Scientist: The target is a thioredoxin-like fold domain-containing protein from Desulfovibrionaceae, possibly just one domain: METLQIIILDPNTNNAQHAATRLRTLLKKKDLSAFVQEVTCYLEISRQGLNGKTPVIAVNGKNFQCKNLSFELLEQFAQWLASNIND

The starting binder is a nanobody: EVQLVESGGGVVQPGGSLRLSCAASGFTIKGNTIYWYRQAAGIERELIARITNDGVTFYVDSVKGRFTISRDNSENTMYLQMNSLRAEDTGLYYCAKFNVSIPTMTMDQIWGQGTLVTVSS

Backbone model:
Amino acid sequence: METLQIIILDPNTNNAQHAATRLRTLLKKKDLSAFVQEVTCYLEISRQGLNGKTPVIAVNGKNFQCKNLSFELLEQFAQWLASNIND
Amino acid sequence: EVQLVESGGGVVQPGGSLRLSCAASGFTIKGNTIYWYRQAAGIERELIARITNDGVTFYVDSVKGRFTISRDNSENTMYLQMNSLRAEDTGLYYCAKFNVSIPTMTMDQIWGQGTLVTVSS
Repeated sequence: METLQIIILDPNTNNAQHAATRLRTLLKKKDLSAFVQEVTCYLEISRQGLNGKTPVIAVNGKNFQCKNLSFELLEQFAQWLASNIND
Repeated sequence: EVQLVESGGGVVQPGGSLRLSCAASGFTIKGNTIYWYRQAAGIERELIARITNDGVTFYVDSVKGRFTISRDNSENTMYLQMNSLRAEDTGLYYCAKFNVSIPTMTMDQIWGQGTLVTVSS
């Protein structure tokens, strides 16, 4: 089973929520099964050593640091996942 | 350094054709997914087409059948052939690459400067 475990880590709750919604839609269009969660709690982000590194998209426990959560970035990341995670 | 440079934009009448180029330096386009986006004045950039690392193409409905992506690996250049151009195709056309650095686990978007296409009657 290939359900991707995805966590969007960003203390800006609105950014995290919008990005999660967009990424769910993008991954569904690519026929990728994914469970997307948000982590916005600053203490939890700091415990993971990610203070000052957000936004982060974690996929199956691997943290990918990004500069923003723009729609273009999420489109491109969803395509990257489709090309790299399943092959 | 990694760079993309667009060219080939210009003024064309409705129904006309243009061929845009996206020249890559600092990496090879073979094995990379390359995107075309466009931006009309006052709106966000929109994806119009992409070619995946293994050569599979995708087009949004508004350009499907009119636009064709191709690439020339020997010249390290991607092309966008635009036929049957319409006024709504007017905009700044960008090519882009998405890069993931595995050593640093970081994402970078690489954008060209854009080339202007004007379709006017």

How does it sit?

Colleague: All structures and binding effects here are computed and would need confirming by experiment. Numbering runs sequentially along each chain.

In the binder's CDR3 loop, Met105 and Met107 form backbone hydrogen bonds with target Gln65, on a strand. Binder Phe98, Val100 and Met107 cover a hydrophobic patch that includes target Phe64, Phe77 and Trp80. Binder Tyr35, Tyr37, Leu47, Arg50, Gln109 and Trp111 line the target helix from Glu72 to Gln79.

Scientist: Is the Thr52Glu design predicted to bind more strongly?

Colleague: No, it is predicted to bind far more weakly. Thr52, in CDR2, only grazes target Gln79, and with glutamate there is no reliable pose. So light a contact doesn't explain the loss.

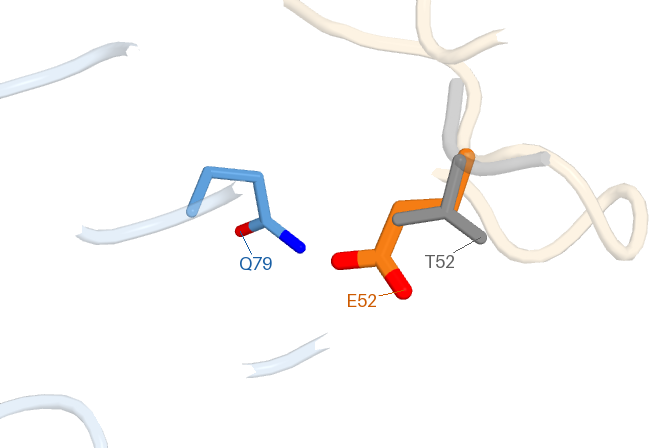
Thr52Glu overlaid on the earlier pose near target Gln79, with the old side chain gray, the new one orange and target residues blue. Here and below, any dashes link polar atoms that lie close in one sampled model; the text follows the consensus of the predictions, so the two can differ.

Scientist: Does Tyr35His raise, lower or preserve binding?

Colleague: It roughly preserves predicted binding. This CDR1 tyrosine rests against target Gln76 and Gln79, while the smaller histidine keeps only Gln76. Binder Met105 also loses target Asn63, so both lost contacts seem dispensable. The starting design stays.

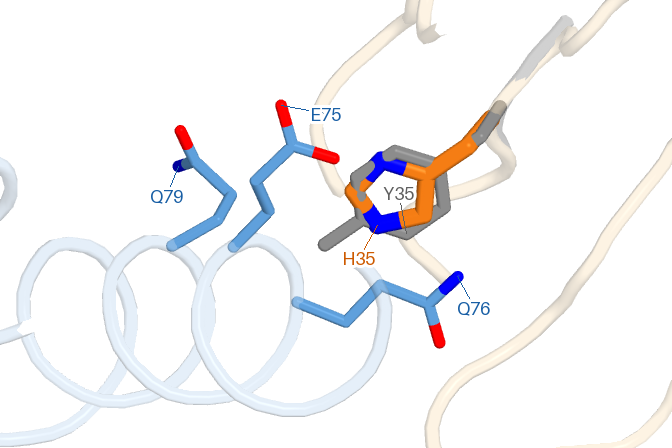
Tyr35His with target Glu75, Gln76 and Gln79.

Scientist: Is Met107Phe an improvement?

Colleague: No, a large predicted regression. Methionine nestles among target Ile57, Phe64, Cys66 and Phe77. With phenylalanine the binder can't be placed confidently, perhaps because a rigid ring fits that hollow poorly.

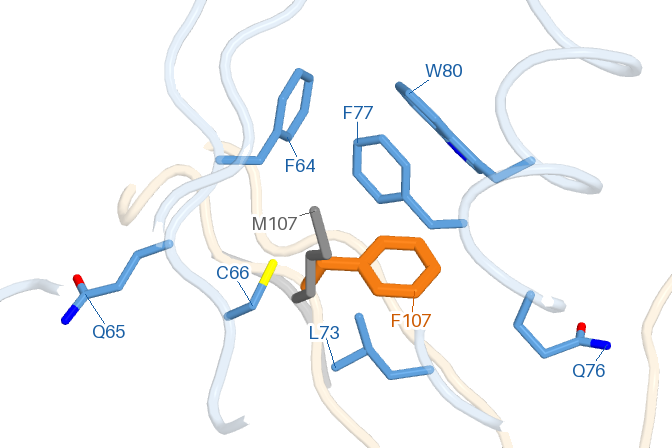
Met107Phe with target Phe64, Cys66, Leu73 and Phe77.

Scientist: Is Gln109Glu a neutral change?

Colleague: No, it is predicted to be very detrimental. Gln109, in CDR3, lies against target Leu73 and hydrogen-bonds to Gln76. Glutamate leaves no dependable pose. Its shape is similar, so the added charge or the missing hydrogen-bond donor may be responsible.

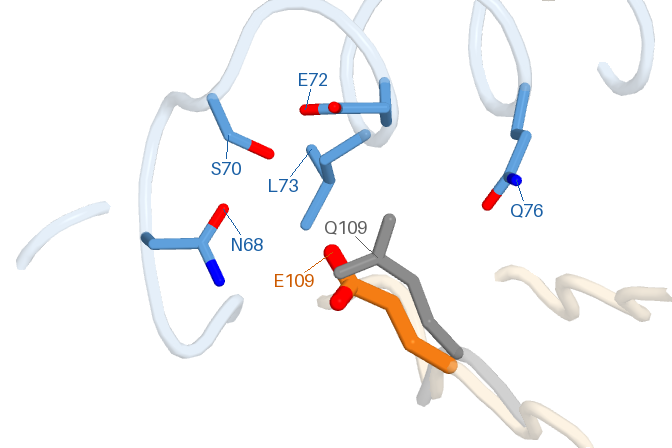
Gln109Glu overlaid on the earlier pose, with target Glu72, Leu73 and Gln76.

Scientist: In what direction, if any, would Ile102Tyr move binding?

Colleague: Upward, in the prediction. Isoleucine at this CDR3 position has no steady target contact, whereas tyrosine brushes target Trp80. Binder Met105 meanwhile loses target Asn63. An aromatic contact may help, though this one is too light to explain much. This becomes the best design so far.

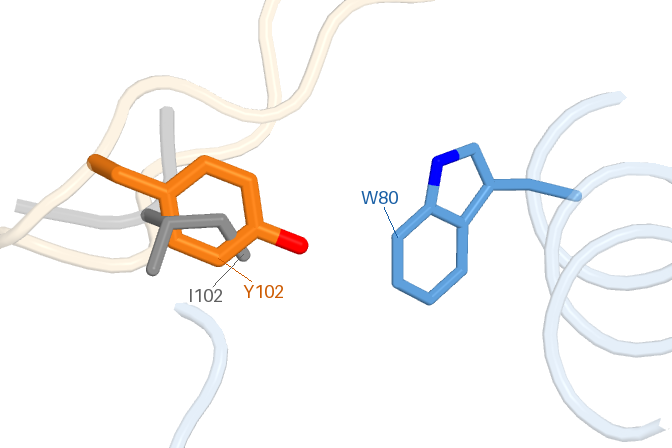
Ile102Tyr with target Trp80.

Scientist: If Met107Leu and Asp108Glu went into that design, would the complex be more or less stable?

Colleague: More stable, as modelled. Leucine keeps methionine's contacts with target Phe64, Cys66, Leu73 and Phe77 and the backbone bond to Gln65, giving up Ile57. Binder Asp108 has a salt bridge to target Lys67, while glutamate has no steady contact.

Leucine may fill the hollow with less flexibility to lose, but the contacts don't explain the gain, and neither edit can be credited alone. Both join Tyr102 in the best design so far.

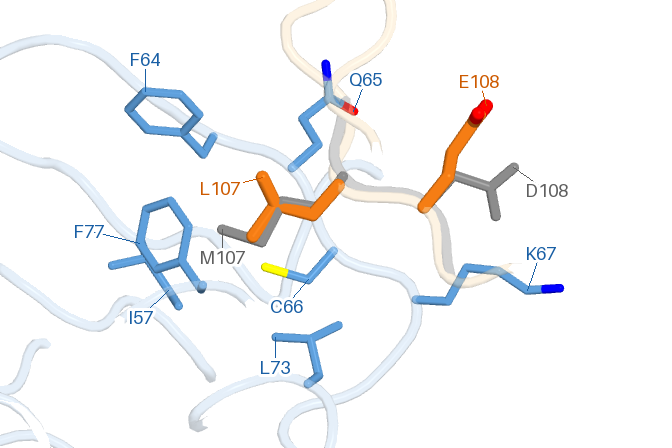
Met107Leu and Asp108Glu with target Ile57, Phe64, Cys66, Lys67, Leu73 and Phe77.

Scientist: Is that design predicted to bind more strongly with Phe98Trp and Val100Tyr?

Colleague: No, far weaker binding is expected. Binder Phe98 sits against target Gln76, Phe77 and Trp80, and Val100 against target Phe64 and Trp80. Enlarging both leaves no convincing pose, which suggests crowding at one or both positions.

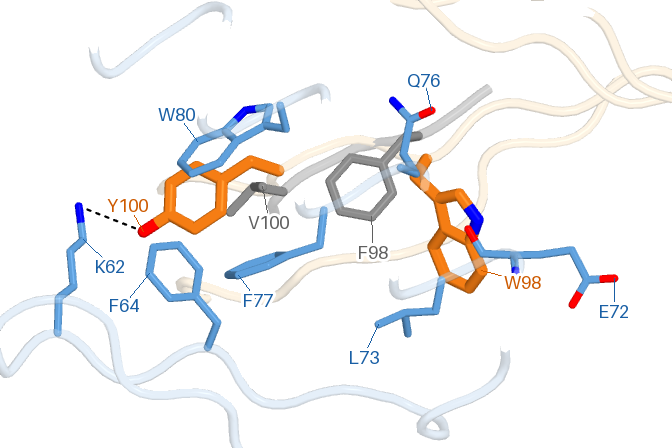
Phe98Trp and Val100Tyr with target Phe64, Gln76, Phe77 and Trp80.

Scientist: Do Phe98Val and Thr104Ser raise, lower or preserve binding?

Colleague: They lower predicted binding sharply. Valine keeps target Gln76 and Trp80 but no longer reaches Phe77. In CDR3, Thr104 skims target Asn63 and Gln65, and serine only Asn63. Binder Leu107 loses target Leu73, and binder Gln109 loses its hydrogen bond to target Gln76, although binder Tyr35 gains one to that residue's backbone. An underfilled hydrophobic patch is plausible, but the edits aren't separated.

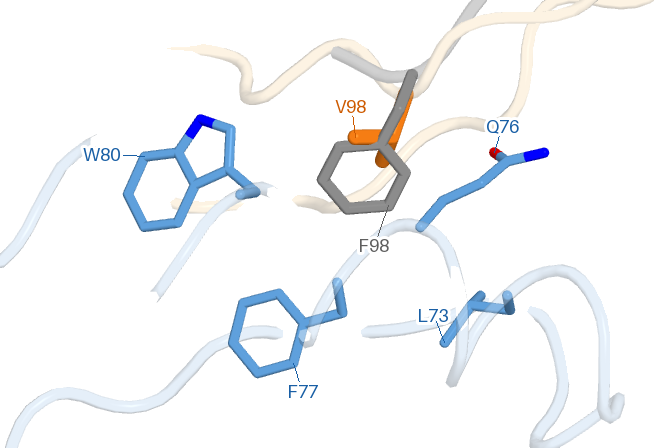
Phe98Val with target Leu73, Gln76, Phe77 and Trp80.

Scientist: Do Arg50His and Gln109Lys represent an improvement?

Colleague: No, a severe computed regression. Arg50, in CDR2, leans on and hydrogen-bonds to target Gln79, close to the like charge of target Lys30. Binder Gln109 bonds to target Gln76. The edited design has no trustworthy pose, and disturbing either link to the helix could be why.

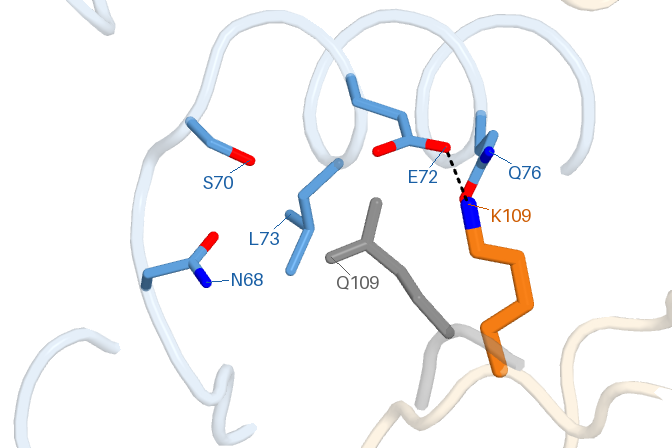
Gln109Lys with target Glu72, Leu73 and Gln76.

Scientist: Is Val100Ala neutral for binding?

Colleague: No, it is predicted to do great harm. Valine spans target Phe64 and Trp80, and with alanine the binder's placement becomes uncertain. A lone methyl group is probably too small to cover those rings.

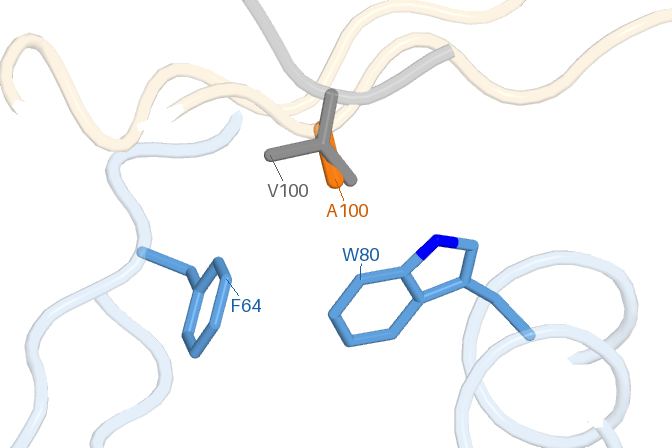
Val100Ala with target Phe64 and Trp80.

Scientist: Which way, if any, would Arg50Tyr and Thr104Asp move binding?

Colleague: Predicted binding stays about where it is. Tyrosine keeps arginine's packing and hydrogen bond with target Gln79, and replaces the like-charge encounter with target Lys30 by a hydrogen bond. Binder Asp104 grazes target Gln65 but no longer Asn63, and binder Tyr35 gains a bond to target Gln76's backbone. The new bonds bring no clear net benefit, so neither edit is kept.

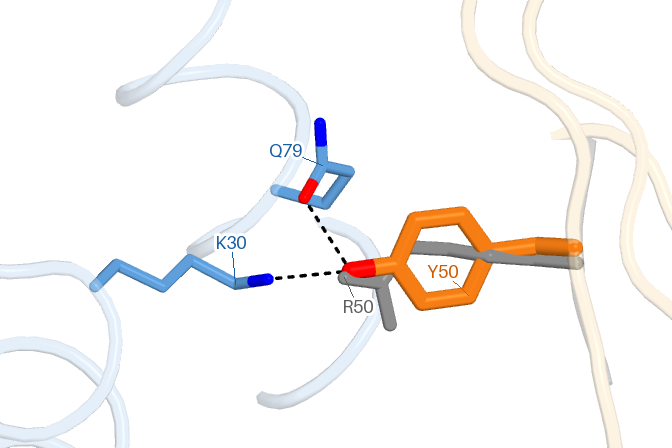
Arg50Tyr with target Lys30 and Gln79.

Scientist: With Asn53Gln and Phe98Trp, would the complex be more or less stable?

Colleague: Far less stable, by the prediction, with no reliable pose. Asn53, in CDR2, hardly meets target Ser83, whereas binder Phe98 presses on target Gln76, Phe77 and Trp80. Both designs containing Trp98 fare badly, which casts suspicion on its bulk, though each carries another edit.

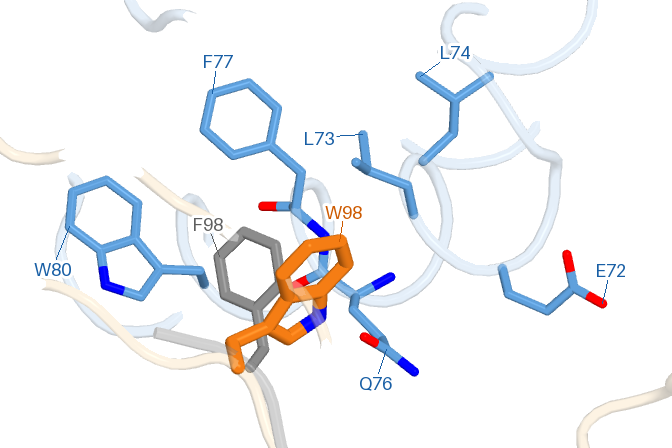
Phe98Trp overlaid on the earlier pose, with target Gln76, Phe77 and Trp80.

Scientist: Is the design with Thr104Arg and Leu107Phe predicted to bind more strongly?

Colleague: No, it is predicted to bind much more weakly. Arginine retains only threonine's light touch on target Gln65. Phenylalanine keeps the backbone bond and target Leu73 and Phe77, but trades Phe64 and Cys66 for Gln76 and Trp80.

The pose shifts. Binder Tyr37 loses target Glu72 and Glu75, binder Tyr35 leaves target Gln79 and bonds to Glu72, and binder Thr33 picks up target Gln76.

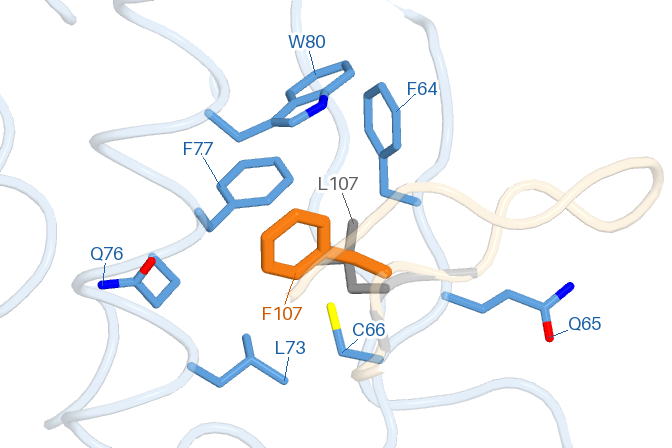
Leu107Phe with target Phe64, Cys66, Gln76 and Trp80.

Scientist: Do Val100Tyr and Thr106Leu raise, lower or preserve binding?

Colleague: They greatly lower computed binding. Valine fits against target Phe64 and Trp80, while Thr106, also in CDR3, just brushes target Gln65. No clear pose emerges after the edits. Tyrosine may be too large for valine's place, although it never appears as a lone edit there.

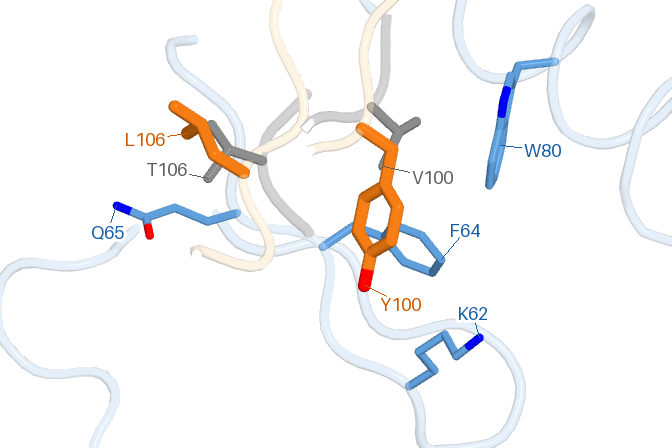
Val100Tyr and Thr106Leu with target Lys62, Phe64, Gln65 and Trp80.

Scientist: Are Tyr35Val and Met105Lys an improvement?

Colleague: No, a major predicted regression, and the pose is unresolved. Binder Tyr35 contacts target Gln76 and Gln79, and binder Met105 lies on target Phe64 while bonding to Gln65's backbone. Valine may be too short to reach the helix, or lysine's charge may suit the hydrophobic contact poorly.

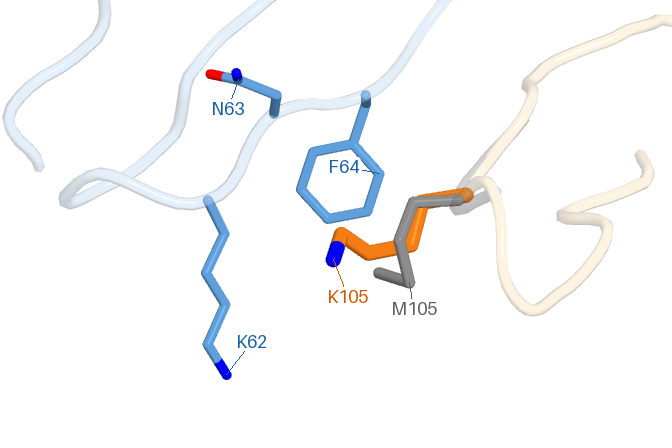
Met105Lys with target Lys62, Asn63 and Phe64.

Scientist: Is Gln109Pro a neutral change?

Colleague: No, it is expected to be highly detrimental, with no credible pose. Glutamine meets target Leu73 and hydrogen-bonds to Gln76. Proline lacks that side-chain amide and restricts the backbone, and either could matter.

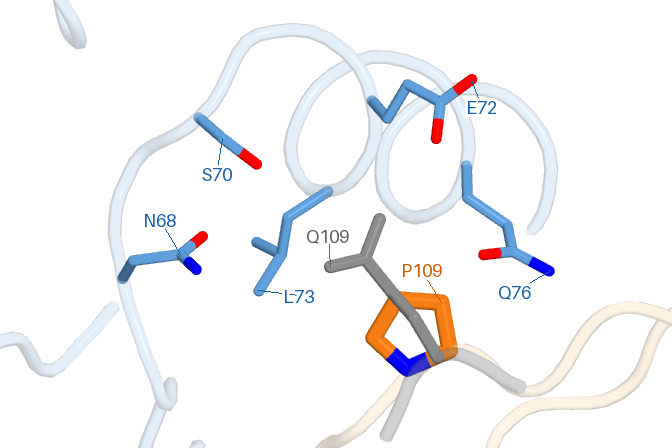
Gln109Pro with target Glu72, Leu73 and Gln76.

Scientist: In what direction, if any, would Leu107Phe alone move binding?

Colleague: Downward, as modelled. The ring again exchanges target Phe64 and Cys66 for Gln76 and Trp80, and the binder shifts. Its Tyr35 loses packing with target Gln76 and Gln79, and its Tyr37 with target Glu72. New hydrogen bonds, from binder Thr33 to target Gln76 and binder Tyr35 to target Glu72, apparently don't compensate. Phenylalanine thus suffices to move the pose, and Thr104Arg may have deepened the earlier loss.

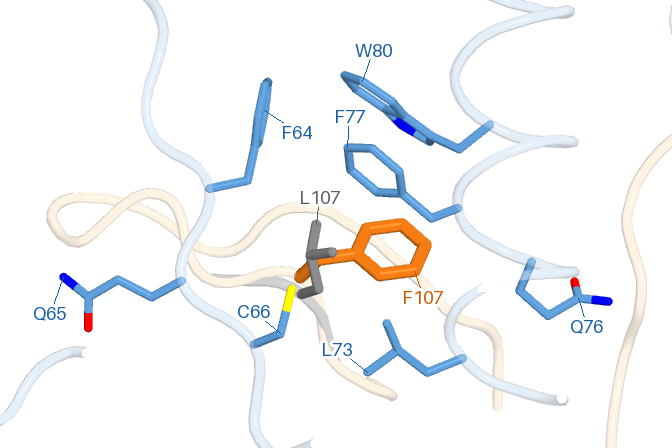
Leu107Phe with target Phe64, Cys66, Leu73, Gln76, Phe77 and Trp80.

Scientist: Which design is best overall?

Colleague: The one carrying Ile102Tyr, Met107Leu and Asp108Glu: EVQLVESGGGVVQPGGSLRLSCAASGFTIKGNTIYWYRQAAGIERELIARITNDGVTFYVDSVKGRFTISRDNSENTMYLQMNSLRAEDTGLYYCAKFNVSYPTMTLEQIWGQGTLVTVSS

It is predicted to bind far better than the start. Its interface is confidently modelled and includes a salt bridge from binder framework Arg45 to target Glu72.

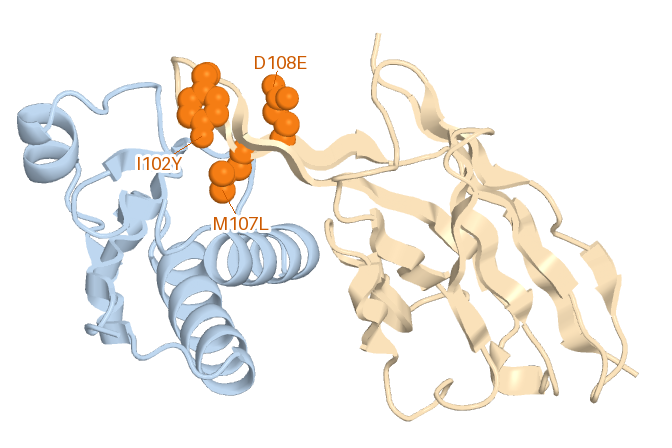
The whole final complex, with the target pale blue, the binder pale orange and the side chains changed from the start as orange spheres.

Scientist: What does this target want from a binder?

Colleague: The predictions favor a CDR3 that pairs its backbone with target Gln65 and fits hydrophobic side chains closely over target Phe64, Phe77 and Trp80. On the binder, that means Phe98, Val100, Met105 and an aliphatic residue at 107, best as leucine alongside Glu108, with Tyr102 at the edge.

Along the target helix, they favor the neutral amide of binder Gln109, with framework Tyr37, Arg45, Leu47 and Trp111 also making contact. There is some latitude for histidine at binder position 35, or tyrosine at 50 together with Asp104.

They argue against phenylalanine at binder position 107, alanine at 100, glutamate at 52, and glutamate or proline at 109. Resizing Phe98, enlarging Val100 and putting lysine at 105 or 109 also look risky, though that evidence comes only from paired edits.